Researcher: The target is a phage gp6-like head-tail connector protein from Bacillaceae: MTEQEKNDLLNDVKSYLRITWNEEDEDLSKMIDRNIAYFKTVTGSDVDFVNDGQNRQLLLDRCRYVRNHAVEEFEENFRSEIMNLQFRLYVVEETTNGTT

The starting binder is a nanobody: QVQLQESGGGLVQAGGSLRLSCAASAAISTFYMTGWYRQAPGKERAAAAAADSDGLTVAADSVKGRFTISRDNAKNTVYLQMNSLKPEDTAVYYCAAFVKLSGWISYWGQGTQVTVSS

Folding the sequences together gives this model.
């Protein structure tokens, strides 16, 4: 992810959370990085949050749950969306690995 | 090592139905997710429908309402009921199973051809 793409994502997260101030930008960026790592863990793959709107919305929703101290509820409330992400990514991973 | 064997493919007229079967060599209750992918001529393999061990299902928008996934744990078999078939459903259909060990491991069947004539 380029520096411009990271900054665009930070701005999208701030807009979604209704944050108009800059004093939390470093902390929010760290939160975003941890949430990207979460999705890598649950899918076993790097997830495209730049060009895929479904993936991007799911990241924004996770950020909202973390911000609102509700992260323990995220997996139950988004089971279907997480499974859909895993299901889509497994096709991509197998094609890239070539099964040979 | 898990082996998957698809069956039930064939030629069918548009509007018709087919039921695909996927027999697994291991208990399907132990898989994180089992599902069906399809590859149309000249296209990349794409997700069709899947179920997890709790019976939660997901499906591609193009097949929602027409394809139903189900499981028979006693027979270690996963089914795809395909209704209201369209020519664009013509593809090789692959059964896949996903488990988490030291990473994510996938197992794939050989594929079964589905051809829908107009």
């Amino acid at each position: 992810m380029t520096e411009q793409e990271k900054n665009d994502l930070l701005n999208d997260v701030k807009s979604y959370l209704r944050i108009t101030w800059n004093e939390e930008d470093e902390d929010l960026s760290k939160m975003i990085d941890r949430n990207i790592a979460y999705f890598k863990t649950v899918t076993g793959s790097d997830v495209d949050f730049v060009n895929d709107g479904q993936n991007r919305q799911l990241l924004l929703d996770r950020c909202r749950y973390v911000r609102n101290h509700a992260v323990e509820e995220f997996e139950e409330n988004f089971r279907s969306e997480i499974m859909n992400l895993q299901f889509r990514l497994y096709v991509v991973e197998e094609t890239t690995n070539g099964t040979t | 090592q898990v082996q998957l064997q698809e069956s039930g493919g064939g030629l069918v007229q548009a509007g018709g139905s087919l039921r695909l079967s996927c027999a697994a060599s291991a208990a399907i209750s132990t898989f994180y997710m089992t599902g069906w992918y399809r590859q149309a001529p000249g296209k990349e393999r794409a997700a069709a429908a899947a179920a997890d061990s709790d019976g939660l299902t997901v499906a591609a928008d193009s097949v929602k309402g027409r394809f139903t996934i189900s499981r028979d744990n006693a027979k270690n078999t996963v089914y795809l009921q395909m209704n209201s078939l369209k020519p664009e459903d013509t593809a090789v259909y692959y059964c896949a199973a996903f488990v988490k060990l030291s990473g994510w491991i996938s197992y794939w069947g050989q594929g079964t051809q589905v051809t829908v004539s107009s």

Where does it sit?

Modeller: Mainly along a target helix bearing Arg79, Met83, Gln86 and Phe87, and the following loop with Tyr90 and Val91. The binder's CDR2 and framework surround Phe87, while its Asp52 and Asp54 form salt bridges with Arg79. Numbering is sequential along each chain. All structures and binding effects here are predictions, not measurements.

Researcher: How's predicted binding affected by Val58→Ile + Trp104→Phe?

Modeller: Negatively, so the starting design remains the incumbent. Its Val58 lies against target Met83, Asn84 and Phe87, and Trp104 against Val42 and Tyr90. The mutant can't be placed reliably, so contacts don't explain the loss.

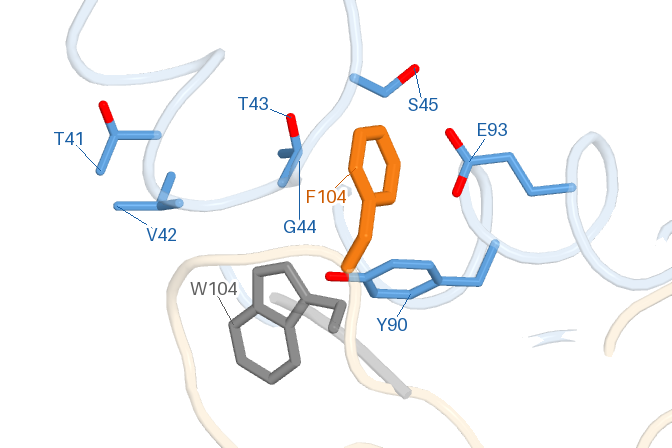
Trp104→Phe near target Val42 and Tyr90, with the old side chain gray, the new one orange and target residues blue. Dashes in these pictures mark polar contacts in a single prediction; some don't hold up in repeat predictions, and the text doesn't count them.

Researcher: Tell me what Leu101→Gly + Ile105→Val does to predicted affinity.

Modeller: Raises it, making this the incumbent. Neither CDR3 residue had a steady contact before. Now the pose shifts: Gly101's backbone hydrogen-bonds to target Gln86, and Val105 meets Tyr90 and pairs backbones with Val91. The binder's Gly103 also gains backbone bonds to Val42 and Val91. Less bulk may let the loop settle closer, though neither mutation is isolated.

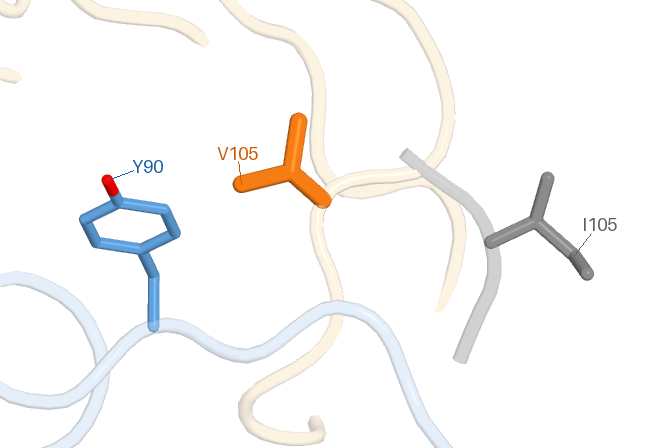
Ile105→Val beside target Tyr90, with the old binder laid onto the new pose.

Researcher: True or false: with Val58→Ile + Ser102→Asp, predicted binding falls below the incumbent's.

Modeller: False; it improves, and both mutations carry forward. Ile58 keeps valine's partners, with an extra carbon for that largely hydrophobic patch. Ser102 only grazed target Val42 and Gln86, whereas Asp102 makes a backbone-to-backbone hydrogen bond with Gly44. The binder's Phe98 also reaches Phe87. Either mutation could be responsible.

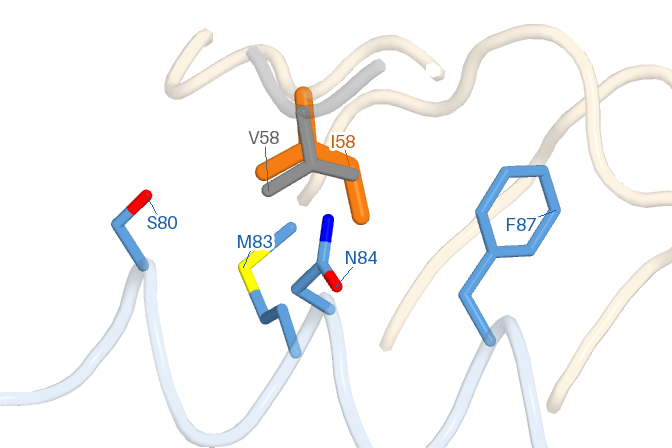
Val58→Ile among target Met83, Asn84 and Phe87.

Researcher: How's modelled binding affected by Leu56→Glu + Ser106→Lys?

Modeller: Very negatively, and no dependable pose emerges. Leu56 rests on target Arg79, Ser80 and Met83, while Ser106 has no steady partner. A charge may suit Met83 poorly, but the blame can't be divided.

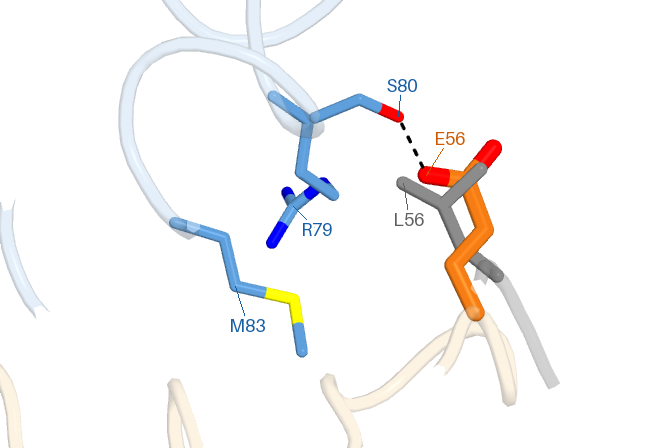
Leu56→Glu near target Arg79, Ser80 and Met83.

Researcher: Tell me what Ser106→His alone does to expected affinity.

Modeller: Lowers it sharply, leaving the pose uncertain. The serine makes no lasting target contact, so lost contacts offer no explanation.

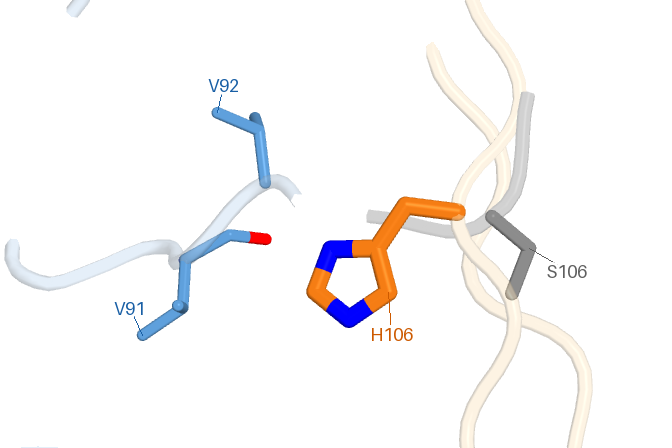
Ser106→His near target Val91 and Val92, with the mutant laid onto the incumbent's pose.

Researcher: True or false: Ala50→Gly weakens predicted binding.

Modeller: True. The binder's Ala50 sits against target Phe87, which glycine hardly reaches, and Ile58 loses touch with Asn84. That methyl group probably helps fill the space around the ring.

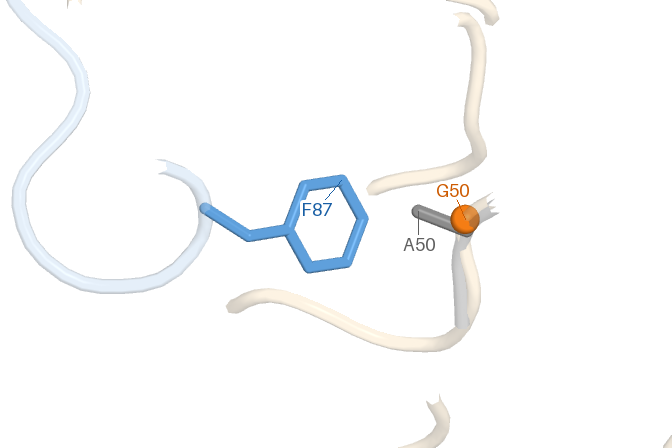
Ala50→Gly beside target Phe87.

Researcher: How's computed binding affected by Asp102→Leu + Gly103→Leu?

Modeller: It suffers badly, with no trustworthy placement. The original residues bond through their backbones to target Gly44, Val42 and Val91. Leucines might crowd that close approach or restrict the loop's bend.

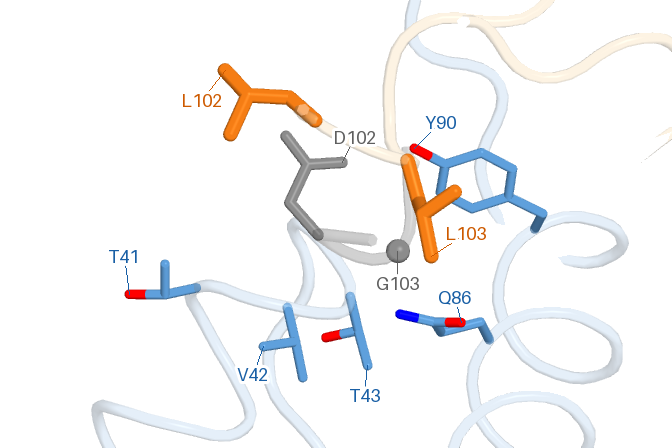
Asp102→Leu + Gly103→Leu near target Val42, Thr43 and Tyr90.

Researcher: Tell me what Asp102→Ser + Val105→Ile does to predicted affinity.

Modeller: Lowers it greatly. The pose shifts, Ser102 loses the bond to target Gly44, and Ile105 gives up Tyr90 and Val91, merely brushing Glu94. Backbone bonds to Gln86 and Val42 go too. An earlier incumbent accommodated Ser102, so isoleucine is the likelier culprit.

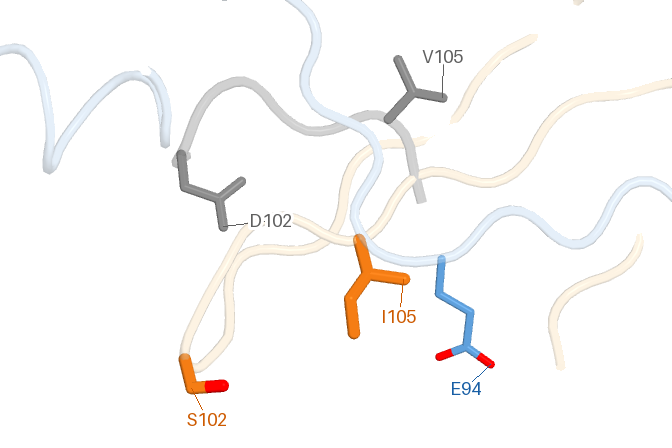
Asp102→Ser + Val105→Ile with target Glu94, the old binder laid onto the new pose.

Researcher: True or false: with Asp54→Asn + Ile58→Phe, the binder is expected to bind less well.

Modeller: True. Neutral Asn54 loses the salt bridge to target Arg79. Phe58 adds Ser80 to isoleucine's partners, but the binder's Leu56 comes off Arg79 and Met83, and Phe98 off Phe87. Lost charge and added bulk are both plausible causes.

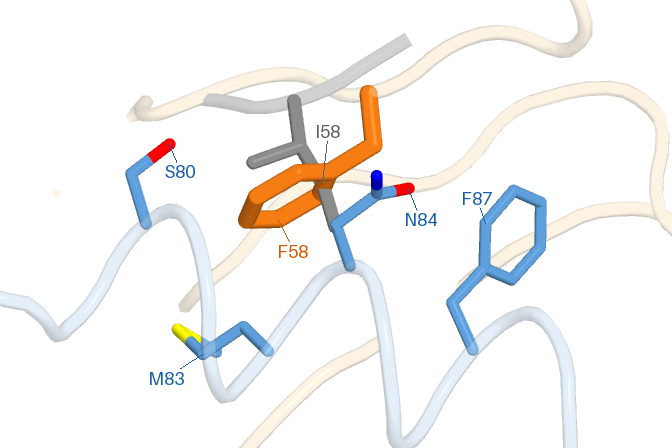
Ile58→Phe among target Ser80, Met83, Asn84 and Phe87.

Researcher: How's predicted binding affected by Ala50→Gln + Phe98→Leu?

Modeller: Very negatively, and the pose is unresolved. Both original residues touch target Phe87, and Phe98 also meets Tyr90. Glutamine may be too large and polar there, and leucine lacks a ring for these aromatic neighbours.

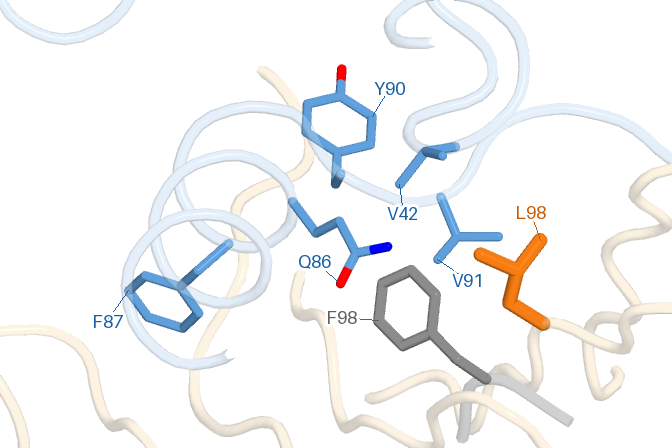
Phe98→Leu near target Phe87 and Tyr90.

Researcher: Tell me what Leu56→Thr + Gly101→Glu does to modelled affinity.

Modeller: Cuts it steeply. Of leucine's partners, the shorter Thr56 retains just a faint touch on target Met83, and Glu101 loses the backbone bond to Gln86. Either loss could matter.

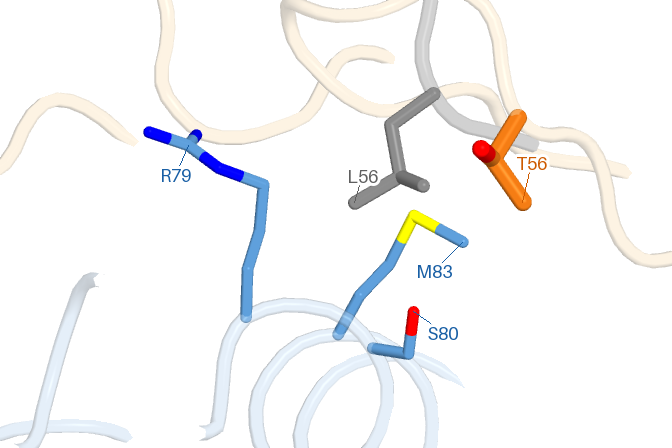
Leu56→Thr near target Arg79, Ser80 and Met83.

Researcher: True or false: Leu56→Asn + Val105→Ile leaves predicted binding below the incumbent's.

Modeller: True, far below. Polar Asn56 only skims target Met83, and Ile105 holds neither Tyr90 nor Val91. The pose shifts: the binder's Tyr32 leaves Gln86 for Glu75, Arg79 and Ile82, and Tyr37 loses its hydrogen bond to Phe87's backbone.

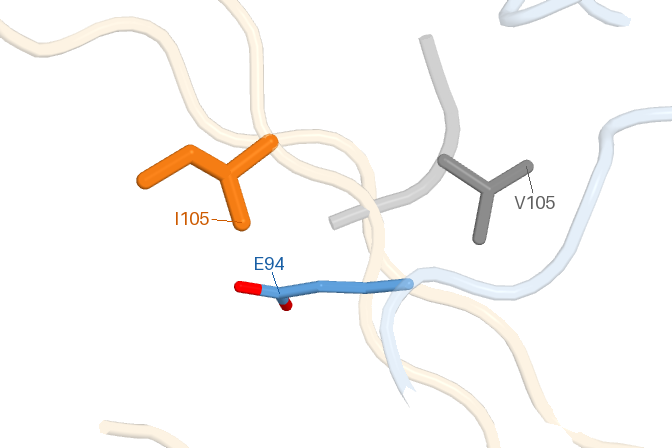
Val105→Ile near target Glu94, with the old binder laid onto the new pose.

Researcher: How's expected binding affected by Asp102→Glu + Gly103→Pro?

Modeller: It drops heavily. The binder shifts, both positions lose their backbone bonds, and Gly101 lets go of target Gln86. Keeping the negative charge isn't enough. Proline is rigid and has no backbone NH to donate, which may disrupt the pairing.

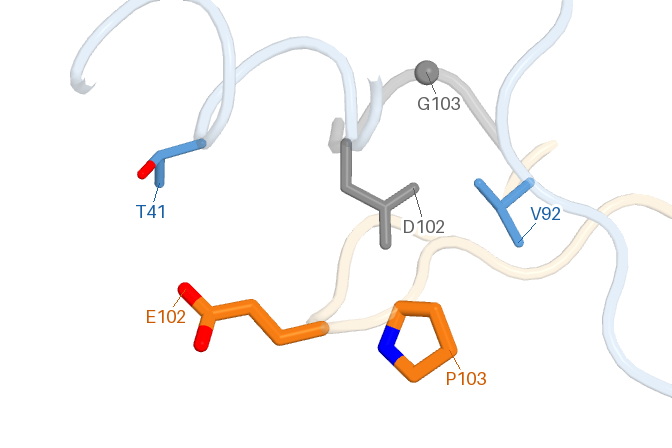
Asp102→Glu + Gly103→Pro near target Thr41 and Val92, with the old binder laid onto the new pose.

Researcher: Tell me what Tyr32→Lys + Val105→Leu does to computed affinity.

Modeller: Lowers it greatly, with no reliable pose to inspect. Tyr32 both leans on and hydrogen-bonds to target Gln86, which flexible lysine may not reproduce. Leucine, like isoleucine, may be too big for valine's place beside Tyr90.

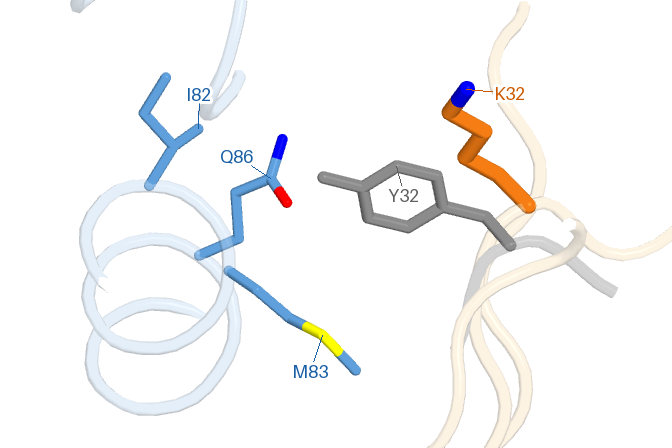
Tyr32→Lys near target Ile82, Met83 and Gln86.

Researcher: True or false: with Ile58→Arg + Gly101→Asp, predicted binding weakens.

Modeller: True, by a wide margin, and the placement is uncertain. Arginine brings charge to the patch around target Met83 and Phe87, while aspartate adds a side chain where glycine's backbone approaches Gln86. Either could be disruptive.

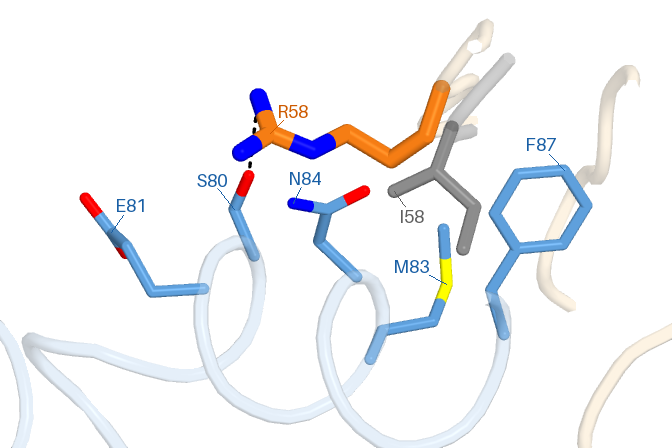
Ile58→Arg among target Met83, Asn84 and Phe87.

Researcher: How's modelled binding affected by Ser106→Asn?

Modeller: Very negatively, again without a credible pose. As with histidine, contacts don't explain it. Serine may support CDR3's shape or occupy a tight space.

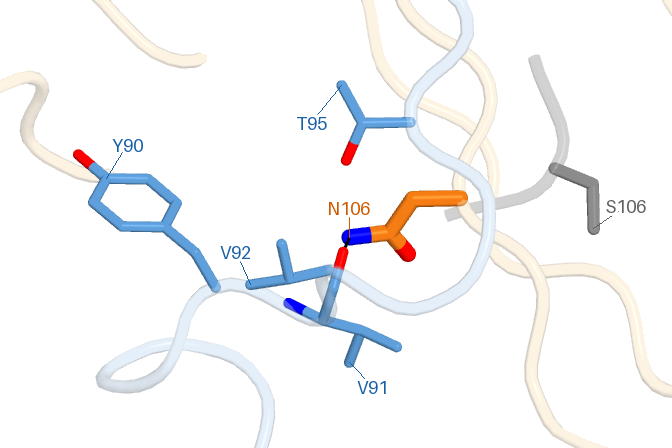
Ser106→Asn near target Tyr90, Val91 and Val92.

Researcher: Tell me what Trp104→Thr does to predicted affinity.

Modeller: Raises it, and this becomes the incumbent. Tryptophan lay against target Val91, Val92 and Glu93; threonine keeps only Glu93, and the binder's Trp108 loses Val92. Contacts don't explain the gain, but a small, polar, β-branched residue may suit the backbone pairing on either side.

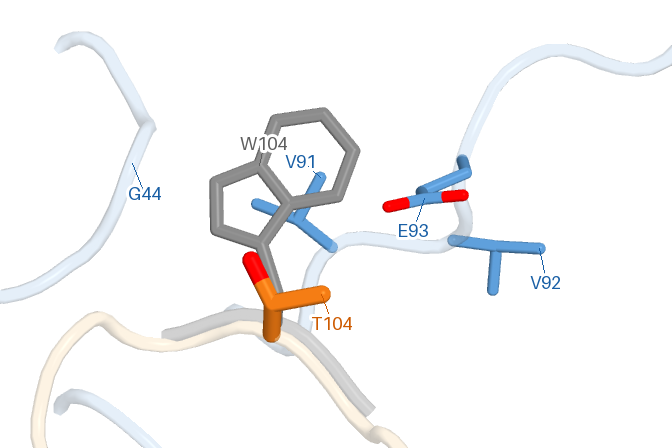
Trp104→Thr near target Val91, Val92 and Glu93.

Researcher: True or false: with Phe98→Leu + Gly103→Ala, expected binding falls below the incumbent's.

Modeller: True, far below, and no pose is convincing. Leucine removes the ring facing target Phe87 and Tyr90, and even alanine's methyl might hinder the backbone bonds to Val42 and Val91. Neither effect is isolated.

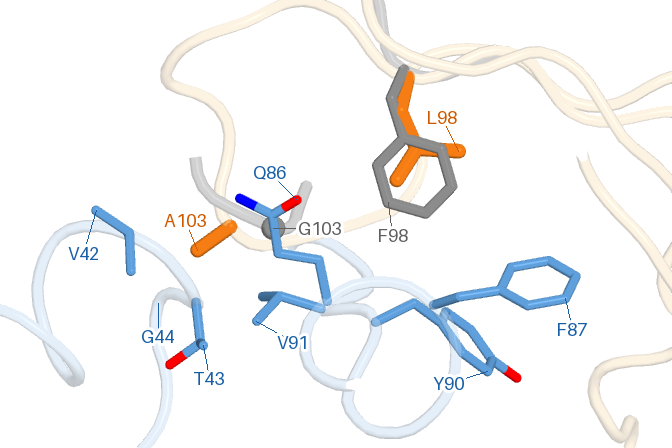
Phe98→Leu + Gly103→Ala near target Val42, Phe87, Tyr90 and Val91, with the mutant laid onto the incumbent's pose.

Researcher: Which design is best overall?

Modeller: The one carrying Val58→Ile + Leu101→Gly + Ser102→Asp + Trp104→Thr + Ile105→Val. It is predicted to bind far better than the start, with moderate confidence in its interface.

Its sequence is: QVQLQESGGGLVQAGGSLRLSCAASAAISTFYMTGWYRQAPGKERAAAAAADSDGLTIAADSVKGRFTISRDNAKNTVYLQMNSLKPEDTAVYYCAAFVKGDGTVSYWGQGTQVTVSS

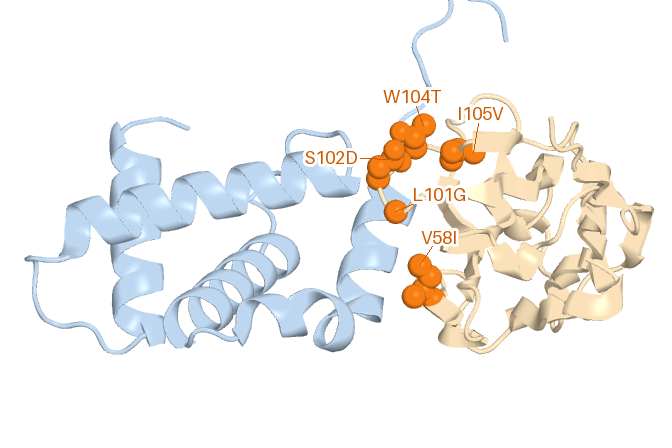
The final complex, with the target pale blue, the binder pale orange and side chains that differ from the start as orange spheres.

Researcher: What does this target want from a binder?

Modeller: The predictions favor a snug hydrophobic surface over target Met83, Phe87 and Tyr90, supplied by the binder's Met33, Tyr37, Ala47, Ala50, Leu56, Ile58, Phe98 and Trp108. Around it, they favor aspartates at binder positions 52 and 54 for target Arg79, and Tyr32 for Gln86.

In CDR3 they favor compact residues that let the backbone bond to target Val42, Gly44, Gln86 and Val91: Gly101, Asp102, Gly103 and Val105, with Thr104 between them and Ser106 following.

The clearest things to avoid are glycine at binder position 50 and histidine or asparagine at 106. On the weaker evidence of paired mutations, the predictions also disfavor polar residues at 56, bulky ones at 58, leucine at 98, replacing either CDR3 glycine, and anything larger than valine at 105.